# Substitution by substitution: a minibinder for an archaeal ArsR regulator

The target was an ArsR family transcriptional regulator from Archaea.

Target sequence: MSRKHRKTYREIRQLILDAFDSGERTVNDIAQTTGLTWRTVNLHLIYLLGTQKIEPVFISSYVKIYRKKTEPAKTISGGRR

Starting minibinder: SEEDEILEEIAEENYDPLTELAKRFGMSTLELARALKEMYEMMGDADVEEVIAELERANPAFARIFRAIVERFRALRARQ

Modelled complex:
């Protein structure tokens, strides 16, 4: 019998990434929608920023707002060899 | 603590790239280093290798810093 004692790192990462489907989000917004702690959310955001899955929209001492990064530039690769 | 000393050493050894990343994340260099250590602690070994590989493709400077943290804290765990 397989048994999960907690959500895996990857499951939490995907849960957070999906929360951005609704648009721009703060850490608090994500914590509220996912039920995760601010600490857990922050740690996963560091990964998502580092791997360029999300980007900052606005950063200040009071609030940090992020959004899901769109695909890399859709350039001439479409329809060419 | 020994862990804090390790984090300070890594932050000193990687000051320039860590500072650049910390600005993007809106935190201090030591806060970022500590967060990376905590990130490592949340992972299984297979997840660590996957994360490192993805970071190397997306952000090699970040990958180097995370790898340094993983190596130091993996070695520390082996002694305990």
């Amino acid at each position: 019998m397989s048994r999960k004692h907690r959500k895996t790192y990857r499951e939490i990462r995907q849960l957070i990434l999906d929360a951005f489907d609704s648009g721009e989000r703060t850490v608090n917004d994500i914590a509220q929608t996912t039920g995760l702690t601010w600490r857990t959310v922050n740690l996963h955001l560091i990964y998502l920023l580092g791997t360029q899955k999300i980007e900052p929209v606005f950063i200040s001492s009071y609030v940090k707002i992020y959004r899901k990064k769109t695909e890399p530039a859709k350039t001439i690769s479409g329809g060419r060899r | 603590s020994e862990e804090d000393e390790i984090l300070e050493e890594i932050a000193e050894e990687n000051y320039d790239p860590l500072t650049e990343l910390a600005k993007r994340f809106g935190m201090s260099t030591l806060e970022l280093a500590r967060a990376l250590k905590e990130m490592y602690e949340m992972m299984g070994d297979a997840d660590v290798e996957e994360v490192i590989a993805e970071l190397e493709r997306a952000n090699p400077a970040f990958a180097r810093i995370f790898r340094a943290i993983v190596e130091r804290f993996r070695a520390l765990r082996a002694r305990q």

Every structure and change in binding described here was predicted by computation, not measured.

## 1. Asp4→Glu

The binder's Asp4, in helix 1, had no lasting contact with the target. With Asp4→Glu in place, the binder was predicted to match its parent, the starting design. The longer glutamate did not engage the target either, and the substitution was not kept.

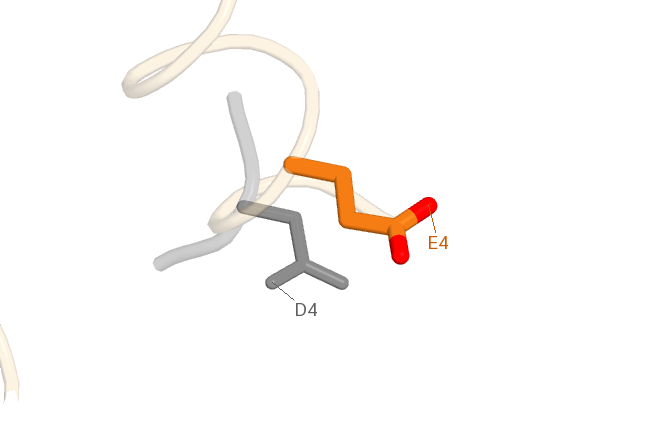
Asp4→Glu, with the old side chain in gray and the new one in orange; no target residue (blue in these close-ups) is near enough to appear. Throughout, dashed lines are the polar contacts of just the one model drawn; a bond that most other predictions lack is treated as absent in the text.

## 2. Leu32→Phe

Leu32, in the binder's helix 2, rested against the target's Ile46. When Leu32→Phe was made, predicted recognition of the target improved greatly, and this variant became the parent.

Phenylalanine kept the Ile46 contact. The binder's Met39 also reached Ile46 and its Glu54 settled against the target's Tyr47, although the backbone of binder Gly26 lost its hydrogen bond to target Lys64. The flat ring probably filled the space beside Ile46 better than leucine had.

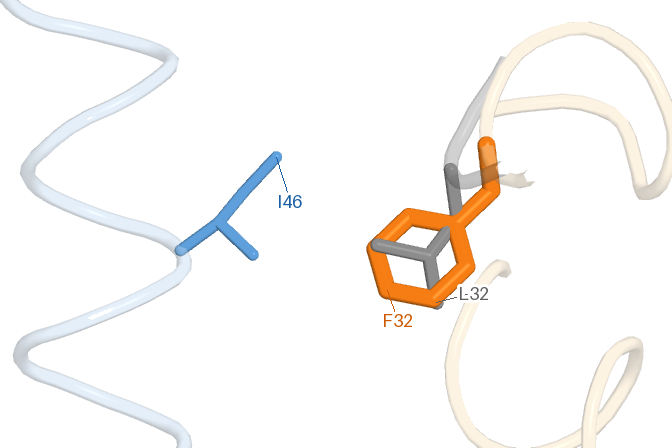
Leu32→Phe beside the target's Ile46.

## 3. Phe32→Trp

Next, the phenylalanine covering the target's Ile46 was exchanged for tryptophan. All told, the Phe32→Trp variant was predicted to bind far more weakly than the parent. No reliable bound arrangement emerged, so there were no new contacts to read. The space may have had room for a single ring but not a fused pair, and Phe32 stayed.

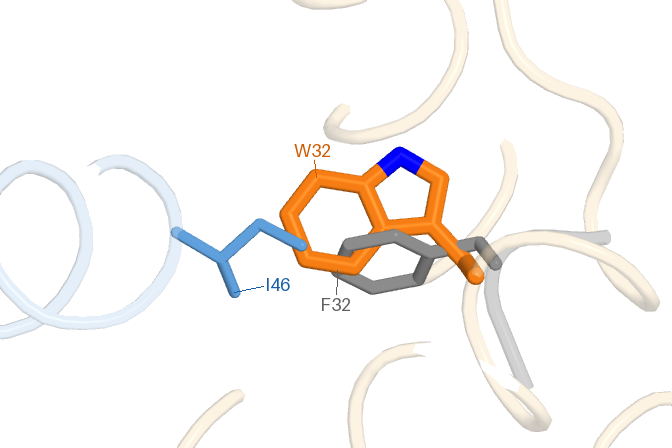
Phe32→Trp with the target's Ile46.

## 4. Leu36→Ala

The binder's Leu36, one turn further along helix 2, only grazed the target's Ile46. Once Leu36→Ala was made, the binder was expected to grip more loosely than the parent, so leucine was retained.

Alanine fell short of the target. Binder Met27 picked up a contact with Ile46, while Glu54 no longer lay against the target's Tyr47. Leu36 may have mattered mainly as support for neighboring interface side chains.

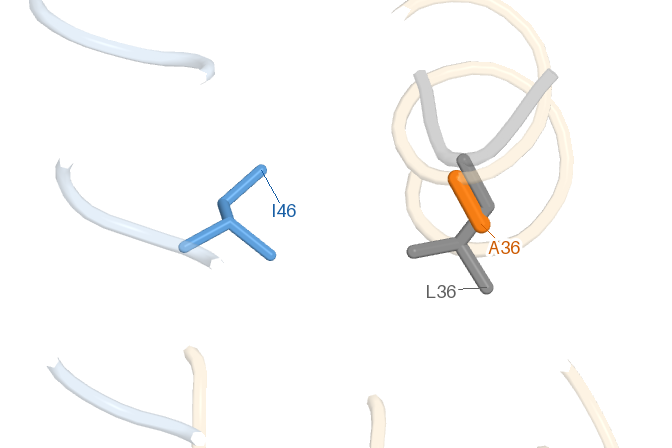
Leu36→Ala near the target's Ile46.

## 5. Ala53→Arg

Ala53 sat in the binder's helix 3 without steadily touching the target. Here's what Ala53→Arg did: it left predicted affinity about the same. Despite its reach and positive charge, arginine found no regular partner on the target, presumably because it faced solvent. The parent was unchanged.

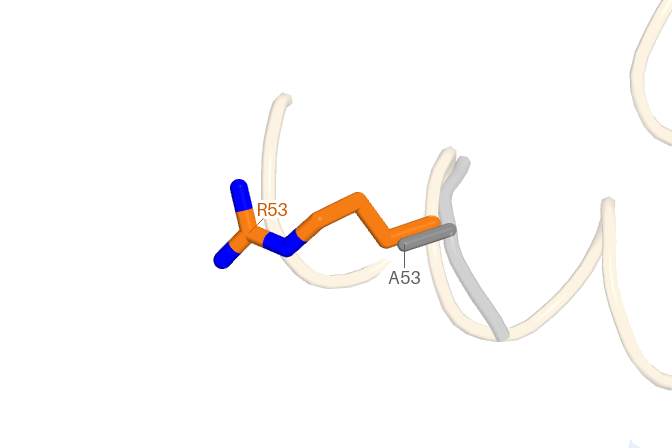
Ala53→Arg, with no target residue close enough to draw.

## 6. Met42→Tyr

Met42, in binder helix 2, nestled among the target's Tyr9, Leu43 and His44. With Met42→Tyr in place, the binder underperformed the parent in the predictions, and methionine stayed.

Tyrosine kept those neighbors, reached the target's Thr40 and hydrogen-bonded to His44, so the contacts alone did not explain the decline. Perhaps flexible methionine conformed to this spot more comfortably than a rigid ring with a polar tip.

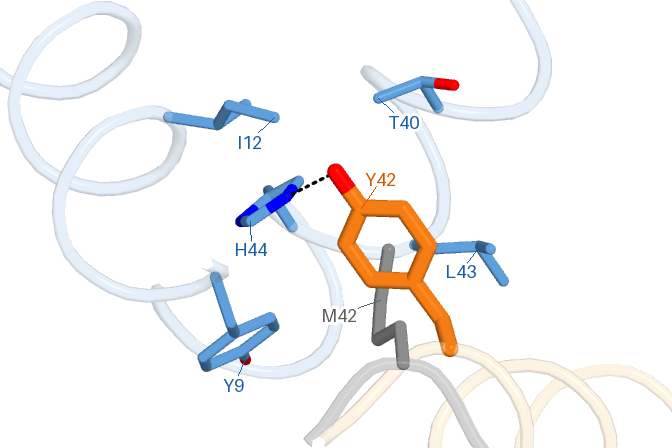
Met42→Tyr among the target's Tyr9, Ile12, Thr40, Leu43 and His44.

## 7. Ala58→Ser

The binder's Ala58, in helix 3, touched the target's Thr51 and Gln52 and made a backbone hydrogen bond to the latter. When Ala58→Ser was made, modelled recognition improved, and the variant became the new parent.

Serine kept the Thr51 contact and the backbone bond, though not the packing against Gln52. Next door, binder Asn59 gained a hydrogen bond to the backbone of target Gly50. Elsewhere, binder Glu50 lost its salt bridge to target Arg10, and Glu54 lost both its hydrogen bond and its packing with Tyr47. A small polar residue plausibly suited the exposed backbone where the target's helix gives way to a loop.

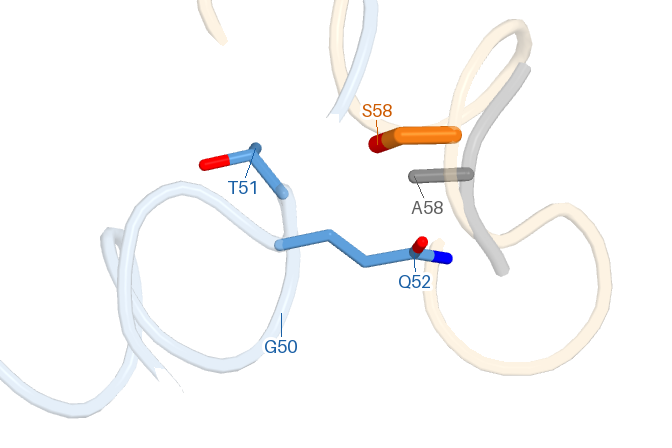
Ala58→Ser beside the target's Gly50, Thr51 and Gln52.

## 8. Asp47→Glu

Asp47, in binder helix 3, lay against the target's Tyr9 and Arg10. All told, the Asp47→Glu variant was computed to bind much more weakly, and it was dropped.

Glutamate touched Tyr9 but not Arg10. The binder's Val51 also lost hold of Tyr9, although Glu50 regained its salt bridge to Arg10. Since the charge was unchanged, the extra methylene group likely disturbed a close fit around Tyr9.

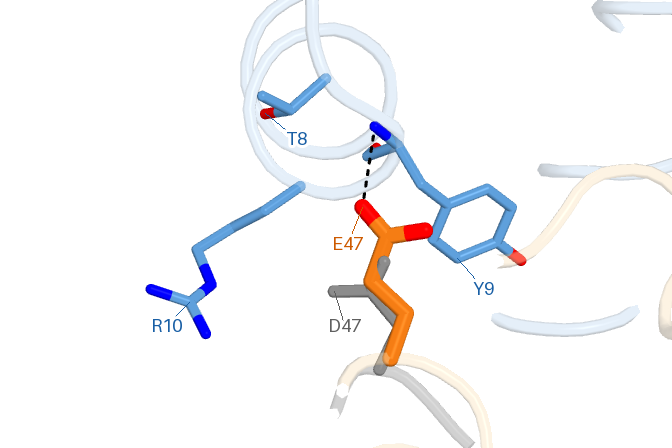
Asp47→Glu next to the target's Thr8, Tyr9 and Arg10.

## 9. Leu55→Gln

Leu55, also in binder helix 3, covered the target's Gly50 and Thr51. Once Leu55→Gln was made, the binder was predicted to hold the target far more loosely than the parent, and leucine was kept.

The variant could not be placed on the target with confidence. Glycine has no side chain, so it leaves a shallow patch on a helix that a nonpolar group can cover. An amide there would probably be shielded from water without finding hydrogen-bond partners.

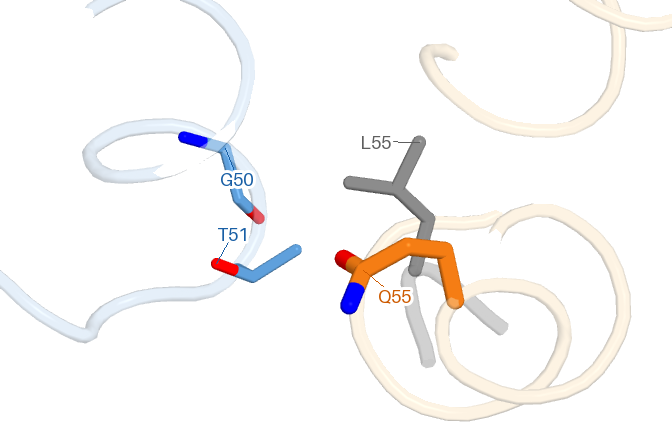
Leu55→Gln at the target's Gly50 and Thr51.

## 10. Phe25→Leu

The binder's Phe25, in helix 1, leaned on the target's Ile46 and Leu49. Here's what Phe25→Leu did: it lowered predicted affinity, so phenylalanine stayed.

Leucine reached the same residues, and the salt bridge between binder Glu50 and target Arg10 reappeared. The smaller side chain likely covered less of this hydrophobic surface, even with the same partners.

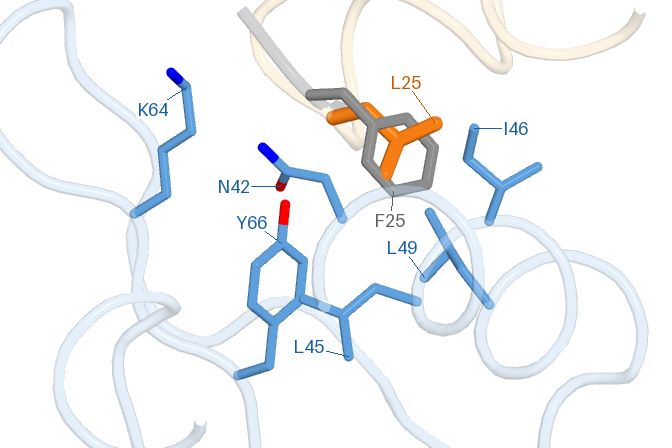
Phe25→Leu with the target's Asn42, Leu45, Ile46, Leu49, Lys64 and Tyr66.

## 11. Arg67→Lys

Arg67, in the binder's helix 4, made no persistent contact with the target. With Arg67→Lys in place, the binder was expected to perform on a par with the parent. Lysine preserved the positive charge and likewise stayed clear of the target. The substitution was not carried forward.

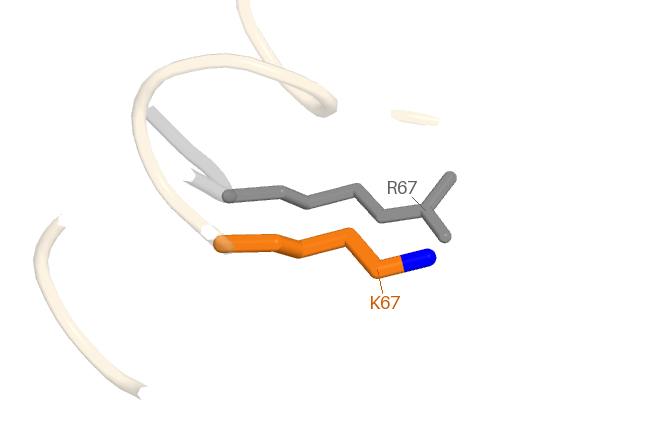
Arg67→Lys, with no target residue near enough to show.

## 12. Ala35→Ser

Ala35, in binder helix 2, lightly brushed the target's Arg39, Leu43 and Ile46. When Ala35→Ser was made, predicted recognition continued essentially unaltered, and alanine remained.

Serine formed a hydrogen bond to Arg39. That gain may have been offset by the cost of taking a hydroxyl out of water beside nonpolar residues.

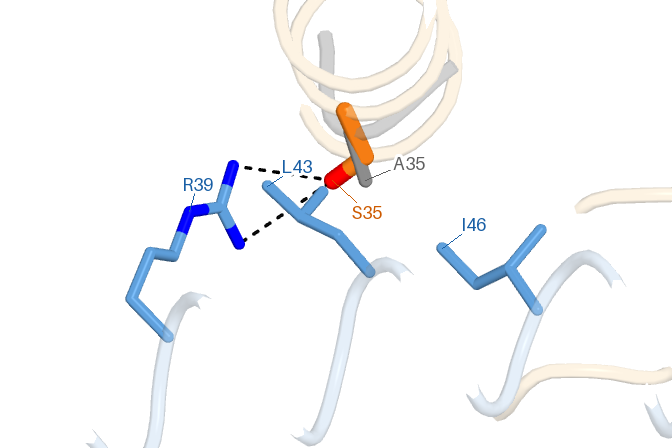
Ala35→Ser facing the target's Arg39, Leu43 and Ile46.

## 13. Ala35→Leu

The same alanine, at the fringe of the target's Arg39, Leu43 and Ile46, was then replaced with leucine. All told, the Ala35→Leu variant bound far more weakly in the predictions and was discarded.

Leucine pressed against Leu43 and Ile46, and the binder's Glu50 paired with target Arg10, but binder Met39 lost its contact with Ile46. As serine had been tolerated, size was the likely problem: leucine may have wedged into a place where the helices needed to sit close.

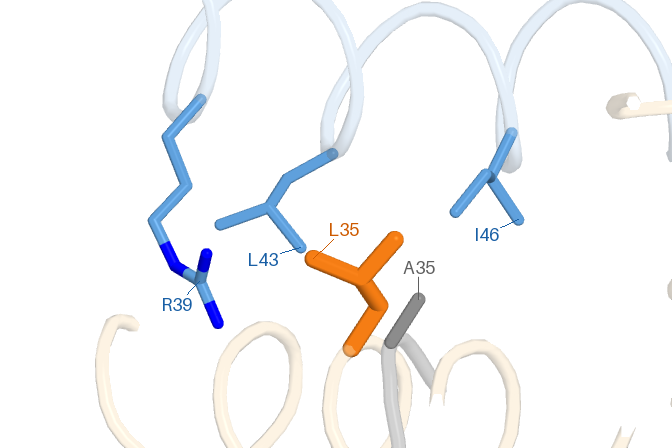
Ala35→Leu facing the target's Arg39, Leu43 and Ile46.

## 14. Leu55→Glu

The binder's Leu55, still lying over the target's Gly50 and Thr51, was changed to glutamate. Once Leu55→Glu was made, the modelled grip was far looser than the parent's, and leucine again stayed.

As with glutamine, no trustworthy complex was obtained. Burying a charge is costly, but the neutral amide had fared badly too, which pointed to a need for a nonpolar side chain here.

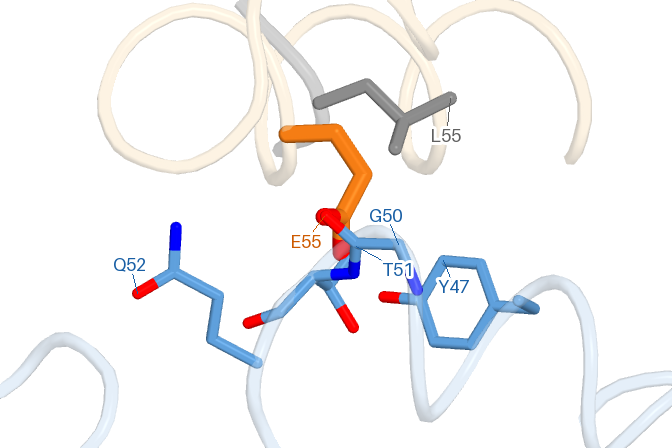
Leu55→Glu, overlaid on the parent's pose, with the target's Tyr47, Gly50, Thr51 and Gln52.

## 15. Val51→Phe

Val51, in binder helix 3, sat against the target's Tyr9 and Tyr47. Here's what Val51→Phe did: it reduced computed affinity, and valine was retained.

The ring kept Tyr47 but traded Tyr9 for Thr51, which the binder's Leu55 and Ser58 no longer touched. Ser58 replaced Asn59 in bonding to the backbone of target Gly50, while binder Met39 and Met43 gained contacts with Leu43 and Tyr47, respectively. This reshuffling suggested that the ring was too bulky for valine's niche.

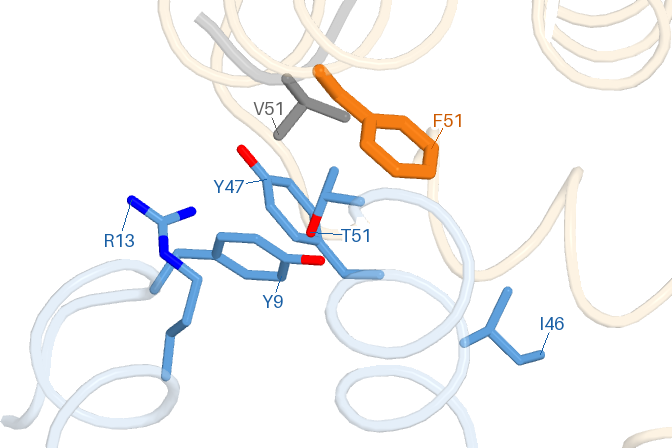
Val51→Phe among the target's Tyr9, Arg13, Ile46, Tyr47 and Thr51.

## 16. Phe62→Leu

Phe62, in binder helix 4, rested on the target's Ile46 and Gly50. With Phe62→Leu in place, the binder was predicted to outperform the parent, and it took over that role.

Leucine only skimmed those residues. However, binder Glu50 recovered its salt bridge to Arg10, and Glu54 again lay against Tyr47 and hydrogen-bonded to it. Glu54 lost a contact with Thr51, and Asn59 lost its bond to the Gly50 backbone. Less bulk here may have let helix 3 seat more favorably.

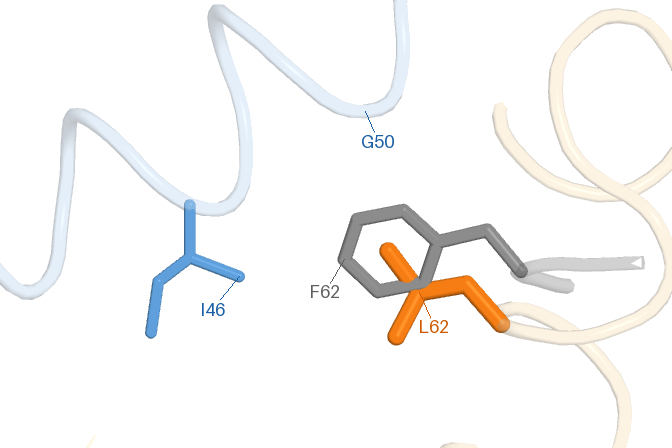
Phe62→Leu near the target's Ile46 and Gly50.

## 17. Ala35→Ser

Serine was tried at binder position 35 in the parent carrying Leu62, where alanine still made only glancing contact with the target's Arg39, Leu43 and Ile46. When Ala35→Ser was made, predicted recognition stayed about level. The hydrogen bond to Arg39 formed again without a clear net benefit, and alanine was kept.

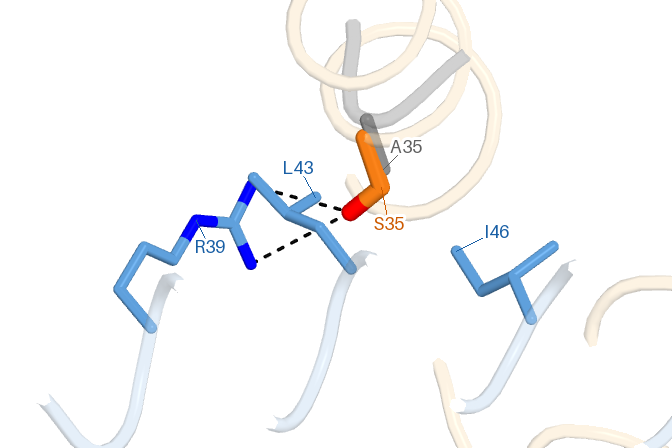
Ala35→Ser in the Leu62 parent, with the target's Arg39, Leu43 and Ile46.

## What this target wants from a binder

The best design carried Leu32→Phe/Ala58→Ser/Phe62→Leu. It was predicted to bind far better than the starting design, with a confidently modelled interface.

Final minibinder: SEEDEILEEIAEENYDPLTELAKRFGMSTLEFARALKEMYEMMGDADVEEVIAELERSNPALARIFRAIVERFRALRARQ

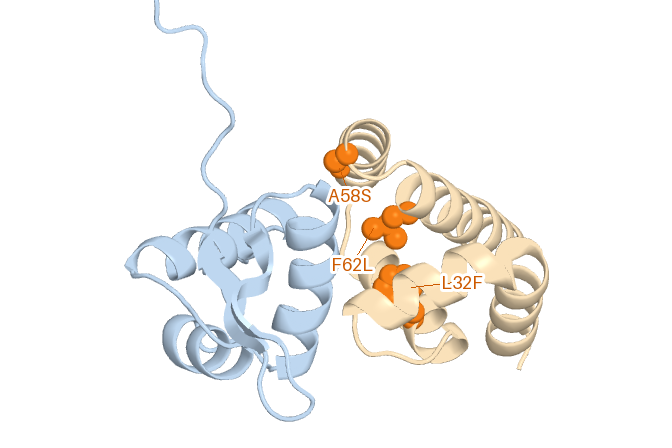
The final complex, with the target in pale blue, the binder in pale orange and the side chains that differ from the start as orange spheres.

The predictions favored close-fitting nonpolar cover for the target's helical surface from Leu43 to Thr51, along with Tyr9. On the binder, that meant phenylalanines at 25 and 32 around the target's Ile46, assisted by Met39 and Leu36. It also meant flexible Met42 by Leu43 and His44, compact Val51 against Tyr9 and Tyr47, and Leu55 over Gly50 and Thr51. Position 62 did better with leucine than phenylalanine, and position 35 needed to stay small.

Around this core, the predictions favored short Asp47 beside the target's Tyr9, and Ser58, which in the final model hydrogen-bonded to the Gly50 backbone. The binder's Glu38 paired with the target's Arg39, Glu50 with Arg10 and Arg13, and Glu54 with Lys53 and Tyr47. These glutamates were never substituted, so their individual worth remained untested.

The changes to avoid, by these predictions, were polar residues at binder position 55, extra bulk at 35, 42, 47 and 51, tryptophan at 32, and smaller side chains at 25 and 36. Substitutions away from the target, at 4, 53 and 67, made little difference. An added hydrogen bond or salt bridge did not reliably improve predicted binding, which seemed to depend more on each side chain fitting the space available.